Designing a nanobody against STN1

The target is the CST complex subunit STN1 from Mesangiospermae, or possibly one domain of it: MDASRYAHVKLLAADFLSLAVSSSAHPTISRHGRPIYRAEFVGIVVSRDHRPKLLRFLVDDGSGCVPCVLWLNHDLPSKSSAFASGDDLAASAARDHAGKVHLGVLVRVRGRVTVFRGELQITVKDVLVERDPNAEILHWLQCVKLARDCYDLPLAAAAAWRP

The starting nanobody, numbered sequentially rather than by an antibody scheme, is: QVQLVESGGGLVQPGGSLRLSCAASGIDISIHRVGWYRQAPGKQRELVARSLPSGVTYYADSVKGRFTISRDNDKSTVYLQMNSLKPEDTAVYYCNIFQLNLRTRSVLNSWGQGTQVTVSS

Folding the sequences together gives this model.
Amino acid sequence: MDASRYAHVKLLAADFLSLAVSSSAHPTISRHGRPIYRAEFVGIVVSRDHRPKLLRFLVDDGSGCVPCVLWLNHDLPSKSSAFASGDDLAASAARDHAGKVHLGVLVRVRGRVTVFRGELQITVKDVLVERDPNAEILHWLQCVKLARDCYDLPLAAAAAWRP
Amino acid sequence: QVQLVESGGGLVQPGGSLRLSCAASGIDISIHRVGWYRQAPGKQRELVARSLPSGVTYYADSVKGRFTISRDNDKSTVYLQMNSLKPEDTAVYYCNIFQLNLRTRSVLNSWGQGTQVTVSS
Repeated sequence: MDASRYAHVKLLAADFLSLAVSSSAHPTISRHGRPIYRAEFVGIVVSRDHRPKLLRFLVDDGSGCVPCVLWLNHDLPSKSSAFASGDDLAASAARDHAGKVHLGVLVRVRGRVTVFRGELQITVKDVLVERDPNAEILHWLQCVKLARDCYDLPLAAAAAWRP
Repeated sequence: QVQLVESGGGLVQPGGSLRLSCAASGIDISIHRVGWYRQAPGKQRELVARSLPSGVTYYADSVKGRFTISRDNDKSTVYLQMNSLKPEDTAVYYCNIFQLNLRTRSVLNSWGQGTQVTVSS
């Protein structure tokens, strides 16, 4: 099992939007041949479109805008139901996250990297309002360091650099 | 070289108003994120308001409806209008410009020296 499949990779919006979508036995979304399954962004909400089954929004980190989709359960629990389902609890959690997404708010968004109709987007797992004034610049610096140390190094140079 | 100079702070009674100004030089503010932060004694610096080039603004919950960020790009100046001031607003207020250069993969977070705002009866 590839543990990198479950880790959220910190990305700039510009780098996310330029990810390669390849067709293979295991279709992947990748950067320089490295698959990216889950990603994390920090930025400001610059648009939102609330629909019955989902919330669409854009997160602007200064390098671009990340399209985000937060799925909402459109079915409310039946008042005659004796048991809550897992979908009901997930929909309640999704509505709580949706309540954090407002224009101008600095957010941290984590989710799966997905493609819909040829467009890259994040299928949102969670949203956190960032109240630390350094969070935005720290995320930028972390993204730059990760790109420099991992993604953009030639494989031979990366192997020699690692102890 | 970017320089940010805040002014307009002072002593004011609760319920009063102040207008802070941040004169920016060495930078075109029309294309950059600008913001106001504050730091009370013994506390961490916190974001108060932000203005993006797109026109989107942000306000911390504690100041919504009372504070307004604006900019005059021609004068290279960022403003914070503070109304209905409370003792809890007492802090040093800092102007901030956050610069990104995707081509060089560099970032610069520029701060002014701050201006004191004191709200007391």

Every structure described here, and every gain, loss or lack of change, is a computed estimate rather than a measurement.

The first step puts tyrosine in place of Arg33 in the binder's CDR1 and isoleucine in place of Val107 in CDR3, giving a far poorer predicted binder. Arg33 forms salt bridges with the target's Asp60 and Glu136, while Val107 rests against its Ile137, Trp140 and Leu141. The variant cannot be placed reliably, so there are no new contacts to inspect, and this step cannot separate the swaps. The starting design remains the incumbent, the best so far.

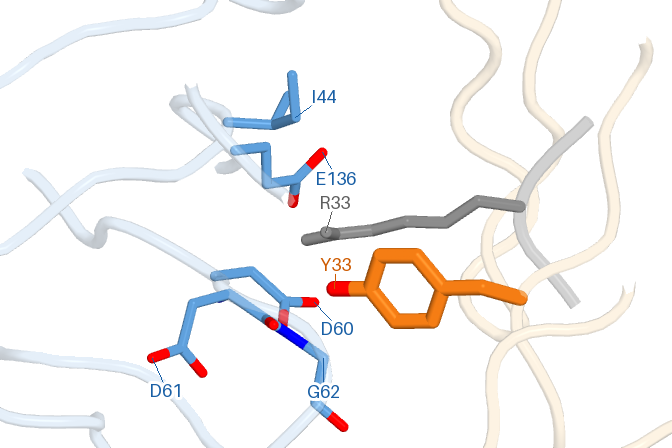
Tyrosine in place of Arg33, with the old side chain gray, the new one orange and target residues, including Asp60 and Glu136, blue. Dashes in these pictures mark polar contacts in a single prediction; some don't hold up in repeat predictions, and the text doesn't count them.

Serine in place of Arg50, in CDR2, is predicted to weaken binding greatly. The arginine lies against the target's Ile44 and pairs with its Glu136. A short, neutral serine probably does neither job, and the model finds no convincing complex. Arg50 stays.

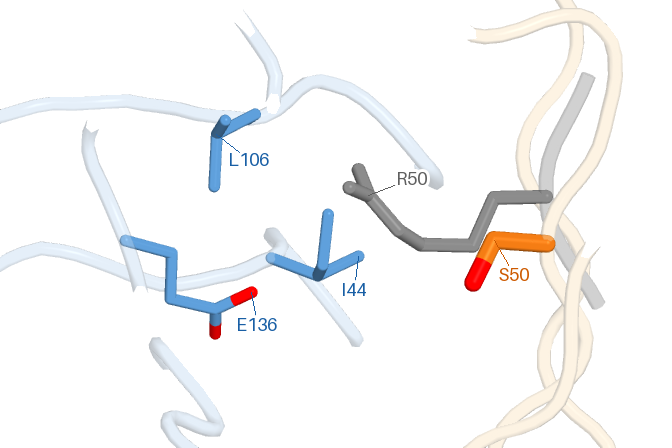
Serine in place of Arg50, beside the target's Ile44, Leu106 and Glu136.

With tyrosine in place of Leu100, in CDR3, the modelled interface improves. The leucine touches the target's Gly62 and Trp140. Tyrosine keeps Trp140, reaches Leu12, Ala14 and Ser63, and hydrogen bonds to Asp15. A larger ring with a polar tip seems well suited to a nonpolar patch bordered by an acid. This design becomes the incumbent.

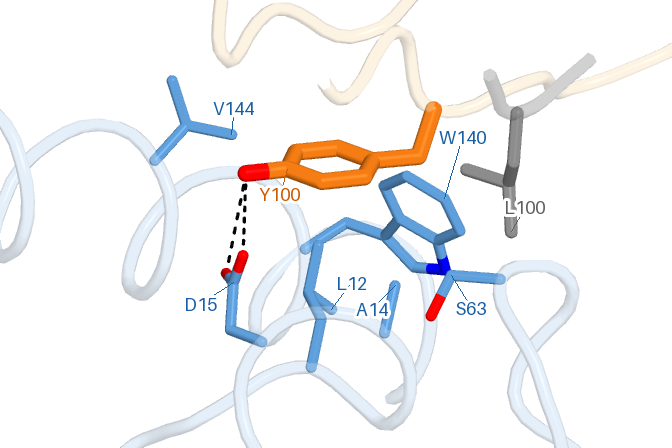
Tyrosine in place of Leu100 near the target's Leu12, Ala14, Asp15 and Trp140, with the old binder laid onto the new pose.

Next come methionine in place of Tyr100 and tyrosine in place of Arg105, both in CDR3. By the model, this variant is much less likely to bind. In the incumbent both residues engage the target's Asp15, Tyr100 by a hydrogen bond and Arg105 by a salt bridge. Losing these may outweigh any relief from removing a positive charge near the target's Arg31, though there is no dependable structure to check. Neither swap is kept.

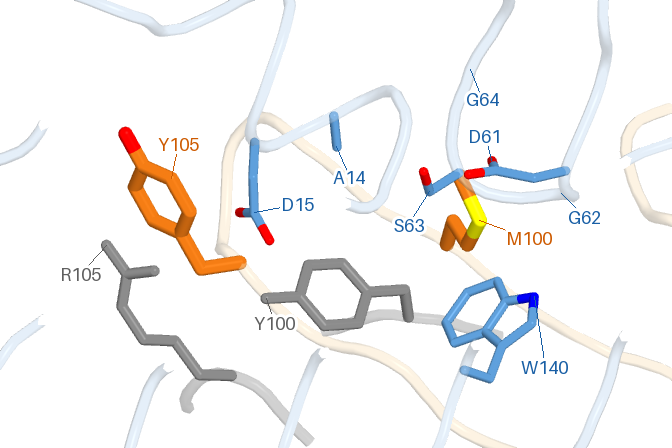
Methionine in place of Tyr100 and tyrosine in place of Arg105, laid onto the earlier pose near the target's Ala14, Asp15 and Trp140.

Alanine in place of Arg33, together with phenylalanine in place of Tyr58 in CDR2, makes the modelled interface deteriorate sharply. Alanine gives up the salt bridges to the target's Asp60 and Glu136 and only grazes Gly62. The phenylalanine stays on the target's Ile44 but exchanges Leu106 and Pro133 for Gly104. The emptied space at position 33 is a plausible cause, although the swaps are tested together. Both are dropped.

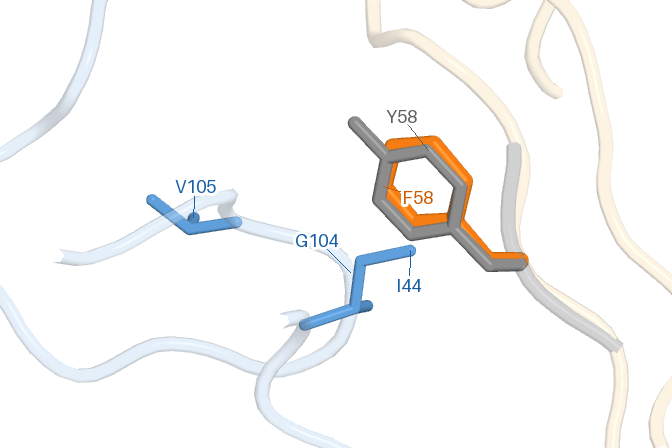
Phenylalanine in place of Tyr58 near the target's Ile44, Gly104 and Val105, with the old binder laid onto the new pose.

Methionine in place of Tyr58, on its own, yields a much poorer predicted binder. It still meets the target's Ile44 and Leu106 and adds Gly104, but leaves Pro133. The binder's framework also loses contacts, from Ala60 to the target's Pro133 and from Leu47 to its Asn134. A flexible chain may support this surface less well than a flat ring. The incumbent stands.

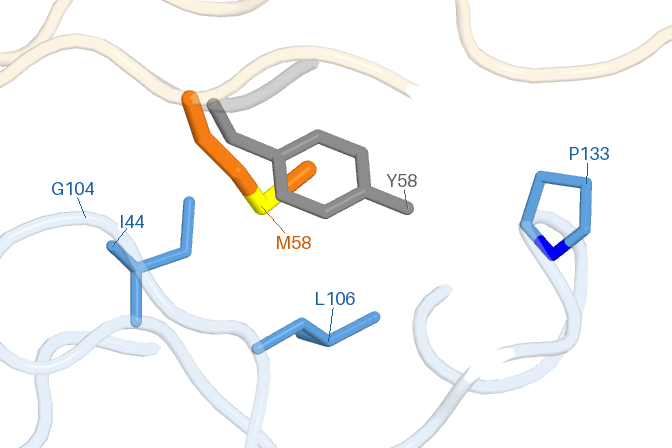
Methionine in place of Tyr58, with the target's Ile44, Gly104, Leu106 and Pro133.

Glutamate in place of Leu52, in CDR2, is predicted to weaken binding severely. The leucine sits against the target's Ile44 and Asp60, so the swap would bring a negative charge up to both a hydrophobic side chain and another acid. That mismatch may be why no credible complex emerges, and leucine is retained.

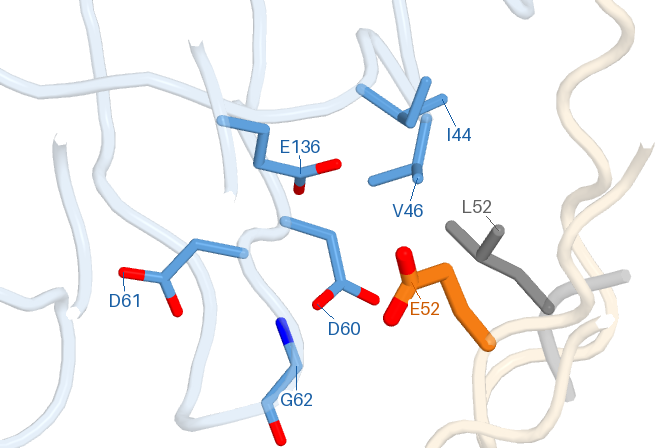
Glutamate in place of Leu52, near the target's Ile44, Val46, Asp60 and Glu136.

Glutamine in place of Arg33 and histidine in place of Tyr58 leave the nanobody far less likely to bind, by the model. Glutamine cannot reproduce the salt bridges to the target's Asp60 and Glu136, and histidine offers its Ile44 and Leu106 a smaller, more polar ring. Either could matter, but the variant's placement is too uncertain to tell. It is set aside.

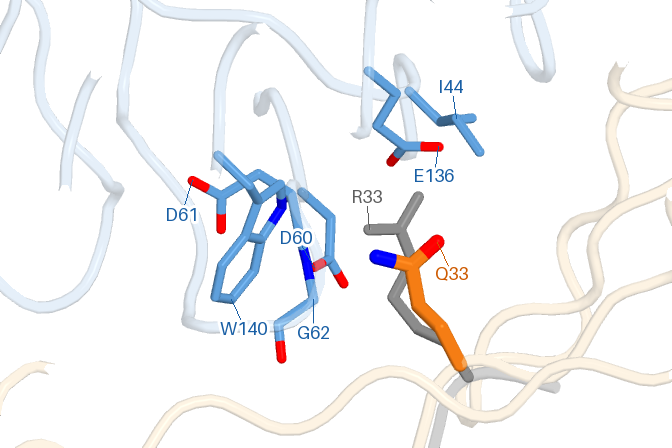
Glutamine in place of Arg33, near the target's Asp60, Asp61, Glu136 and Trp140.

With leucine in place of Tyr58, the modelled interface deteriorates badly. Leucine touches the target's Val105 and Leu106 but no longer Ile44 or Pro133, and the backbones of the binder's Arg45 and Leu47 lose their hydrogen bonds to the target's Asn134. Taken with the methionine result, this suggests that hydrophobicity alone is not enough at position 58. The incumbent is unchanged.

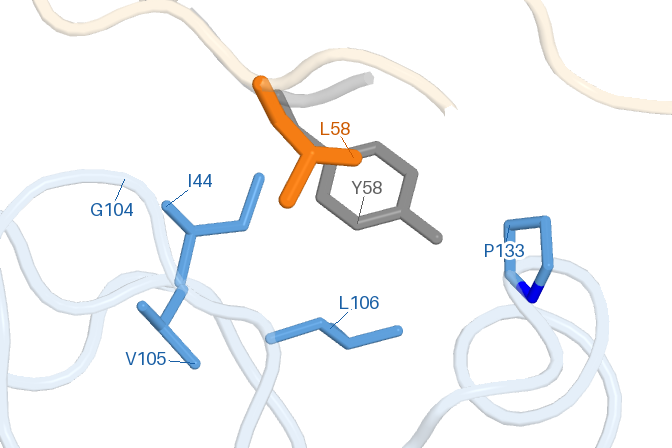
Leucine in place of Tyr58, beside the target's Ile44, Val105, Leu106 and Pro133.

Alanine in place of Phe98, in CDR3, produces a far poorer predicted binder. In the incumbent this ring leans on the target's Ile137, a modest contact that hardly explains why the model can no longer settle on a complex. The ring may also help shape the binder's own loop. Phe98 is kept.

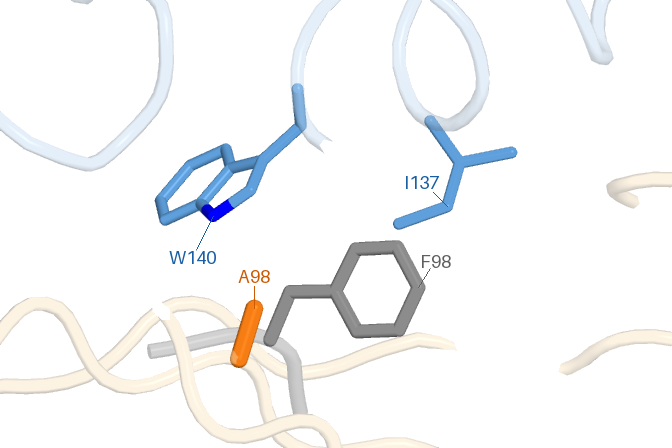
Alanine in place of Phe98, with the target's Ile137 and Trp140.

Tyrosine in place of Arg33, together with phenylalanine in place of Tyr58, is predicted to strengthen binding. The arginine's salt bridges go, but Tyr33 hydrogen bonds to the target's Glu136 and Asp60 backbone, stays against Asp61 and Gly62, and reaches Ile44 and Trp140. Phe58 keeps a ring on the target's Ile44 and Leu106. In the framework, Tyr37 and Gln44 gain hydrogen bonds to the target's Glu136 and Asn134 respectively, while Arg45 and Leu47 lose theirs to Asn134.

Both swaps join Tyr100 in the new incumbent, and neither can take the credit alone. Each has appeared in a losing pair, Tyr33 with Ile107 before Tyr100 was present, and Phe58 with Ala33. A swap in a failed pair can therefore still be useful in other company.

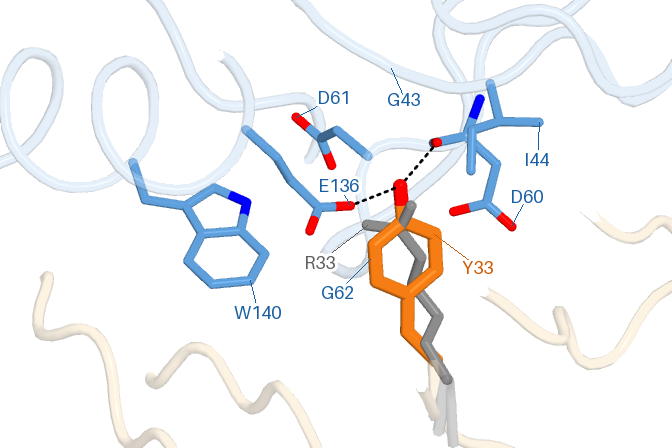
Tyrosine in place of Arg33, among the target's Ile44, Asp60, Gly62, Glu136 and Trp140.

Phenylalanine in place of Leu102, in CDR3, makes binding much less likely, by the model. Leucine fits along the target's helix at Ala14, Asp15 and Ser18, whereas the ring touches only Ala14. The new hydrogen bonds from the binder's Tyr37 and Gln44 also vanish, hinting that the extra bulk shifts the whole nanobody. The swap is discarded.

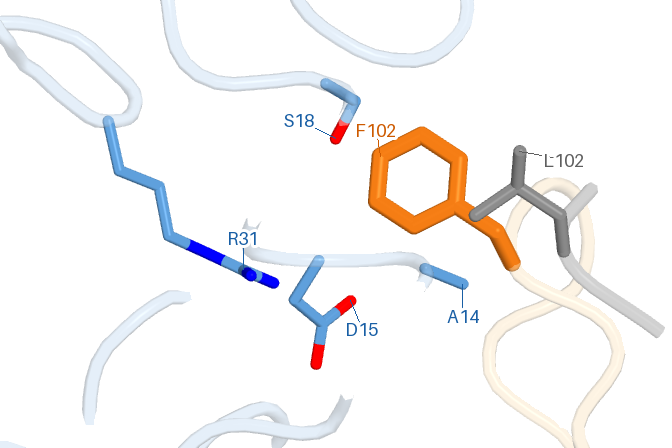
Phenylalanine in place of Leu102, beside the target's Ala14, Asp15, Ser18 and Arg31.

The next step puts asparagine in place of Arg50 and isoleucine in place of Val56, both in CDR2, and gives a much poorer predicted binder. Asparagine cannot keep the salt bridge to the target's Glu136, and isoleucine adds bulk where valine meets its Val46. No trustworthy structure results. The earlier serine swap suggests that losing Arg50 could suffice, leaving the effect of isoleucine unknown. The incumbent holds.

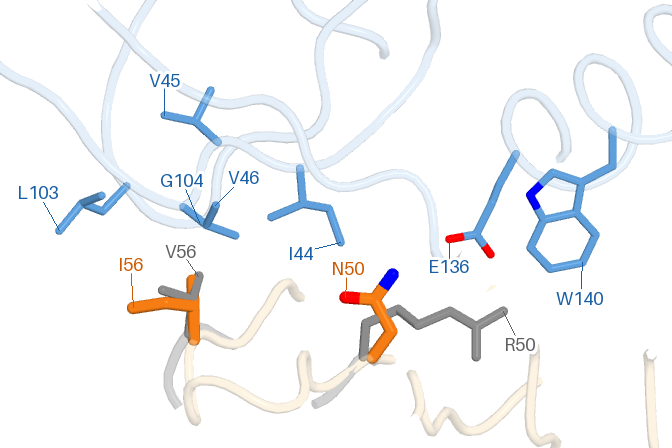
Asparagine in place of Arg50 and isoleucine in place of Val56, laid onto the earlier pose near the target's Ile44, Val46 and Glu136.

Aspartate in place of Ser54, in CDR2, is predicted to weaken binding drastically. The serine only brushes the target's Val46, and the variant has no reliable placement, so the contacts explain little. A charge beside that nonpolar side chain may be costly. Serine remains.

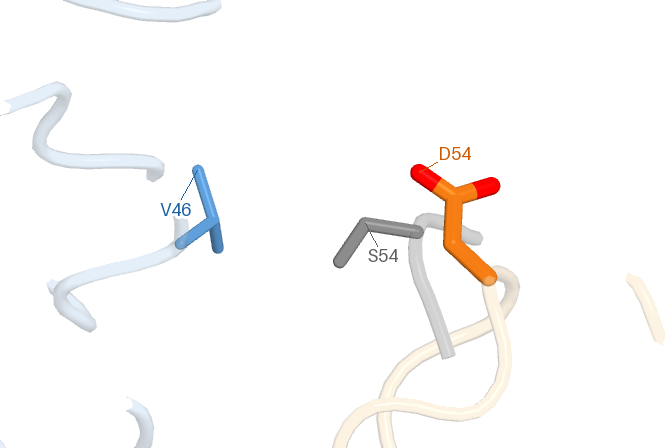
Aspartate in place of Ser54, next to the target's Val46.

With lysine in place of Arg50 and histidine in place of Leu52, the model finds binding far less likely. Both original residues cover the target's Ile44. Lysine keeps the charge but lacks arginine's broad, flat tip for pairing with the target's Glu136, and histidine is more polar than leucine. With no clear complex to examine, either could be responsible, and neither is carried forward.

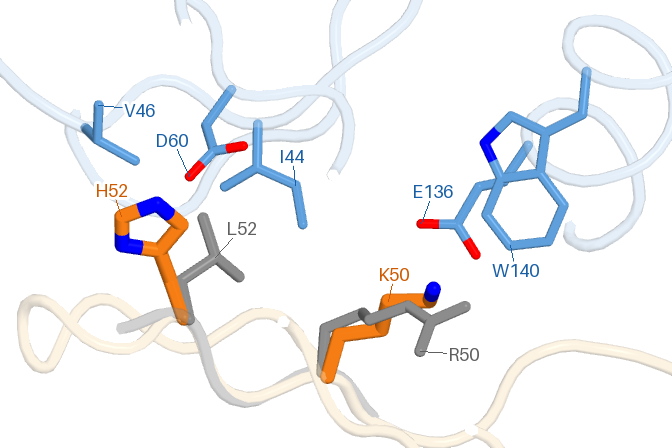
Lysine in place of Arg50 and histidine in place of Leu52, laid onto the earlier pose near the target's Ile44, Asp60 and Glu136.

Phenylalanine in place of Leu52 and tyrosine in place of Phe98 make a far poorer predicted binder. In the incumbent, Leu52 lies on the target's Ile44 and Asp60, and Phe98 now nestles against its Gly62, Ser63 and Trp140. Both swaps add bulk where room may be scarce, though the model offers no firm arrangement to confirm crowding. The pair is rejected.

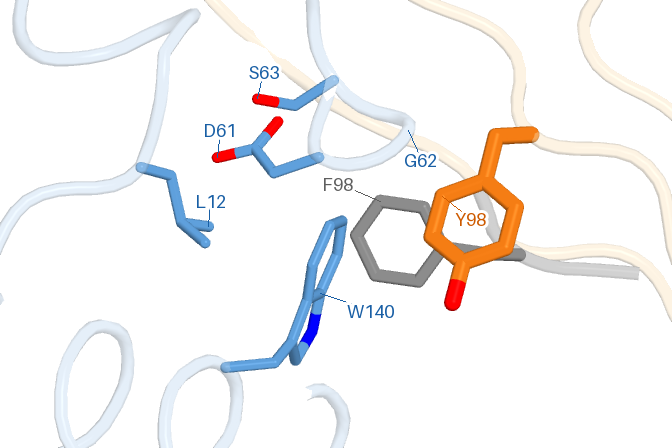
Tyrosine in place of Phe98, near the target's Leu12, Gly62, Ser63 and Trp140.

The best design overall carries Tyr33, Phe58 and Tyr100, and is a far better predicted binder than the start, with a confidently modelled interface: QVQLVESGGGLVQPGGSLRLSCAASGIDISIHYVGWYRQAPGKQRELVARSLPSGVTFYADSVKGRFTISRDNDKSTVYLQMNSLKPEDTAVYYCNIFQYNLRTRSVLNSWGQGTQVTVSS

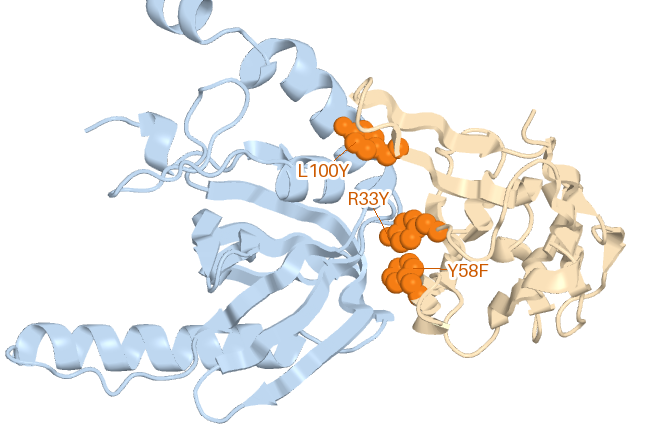
The whole final complex, with the target pale blue, the binder pale orange and the side chains that differ from the start as orange spheres.

The predictions favor a binder that covers the target's nonpolar Ile44 and Trp140 while giving its acidic Asp15 and Glu136 polar partners. Tyrosine does both jobs at binder position 100, and also at 33 when accompanied by Phe58. In CDR2, they favor arginine at 50 to pair with Glu136, leucine at 52 and a six-membered aromatic ring at 58. In CDR3, they favor phenylalanine at 98 and leucine at 102. Arg105 forms salt bridges with the target's Asp15 and Asp152, though it is never tested alone.

By the same predictions, the things to avoid in the binder are small side chains at 50 or 98, negative charge at 52 or 54, leucine or methionine at 58, and a bulky ring at 102.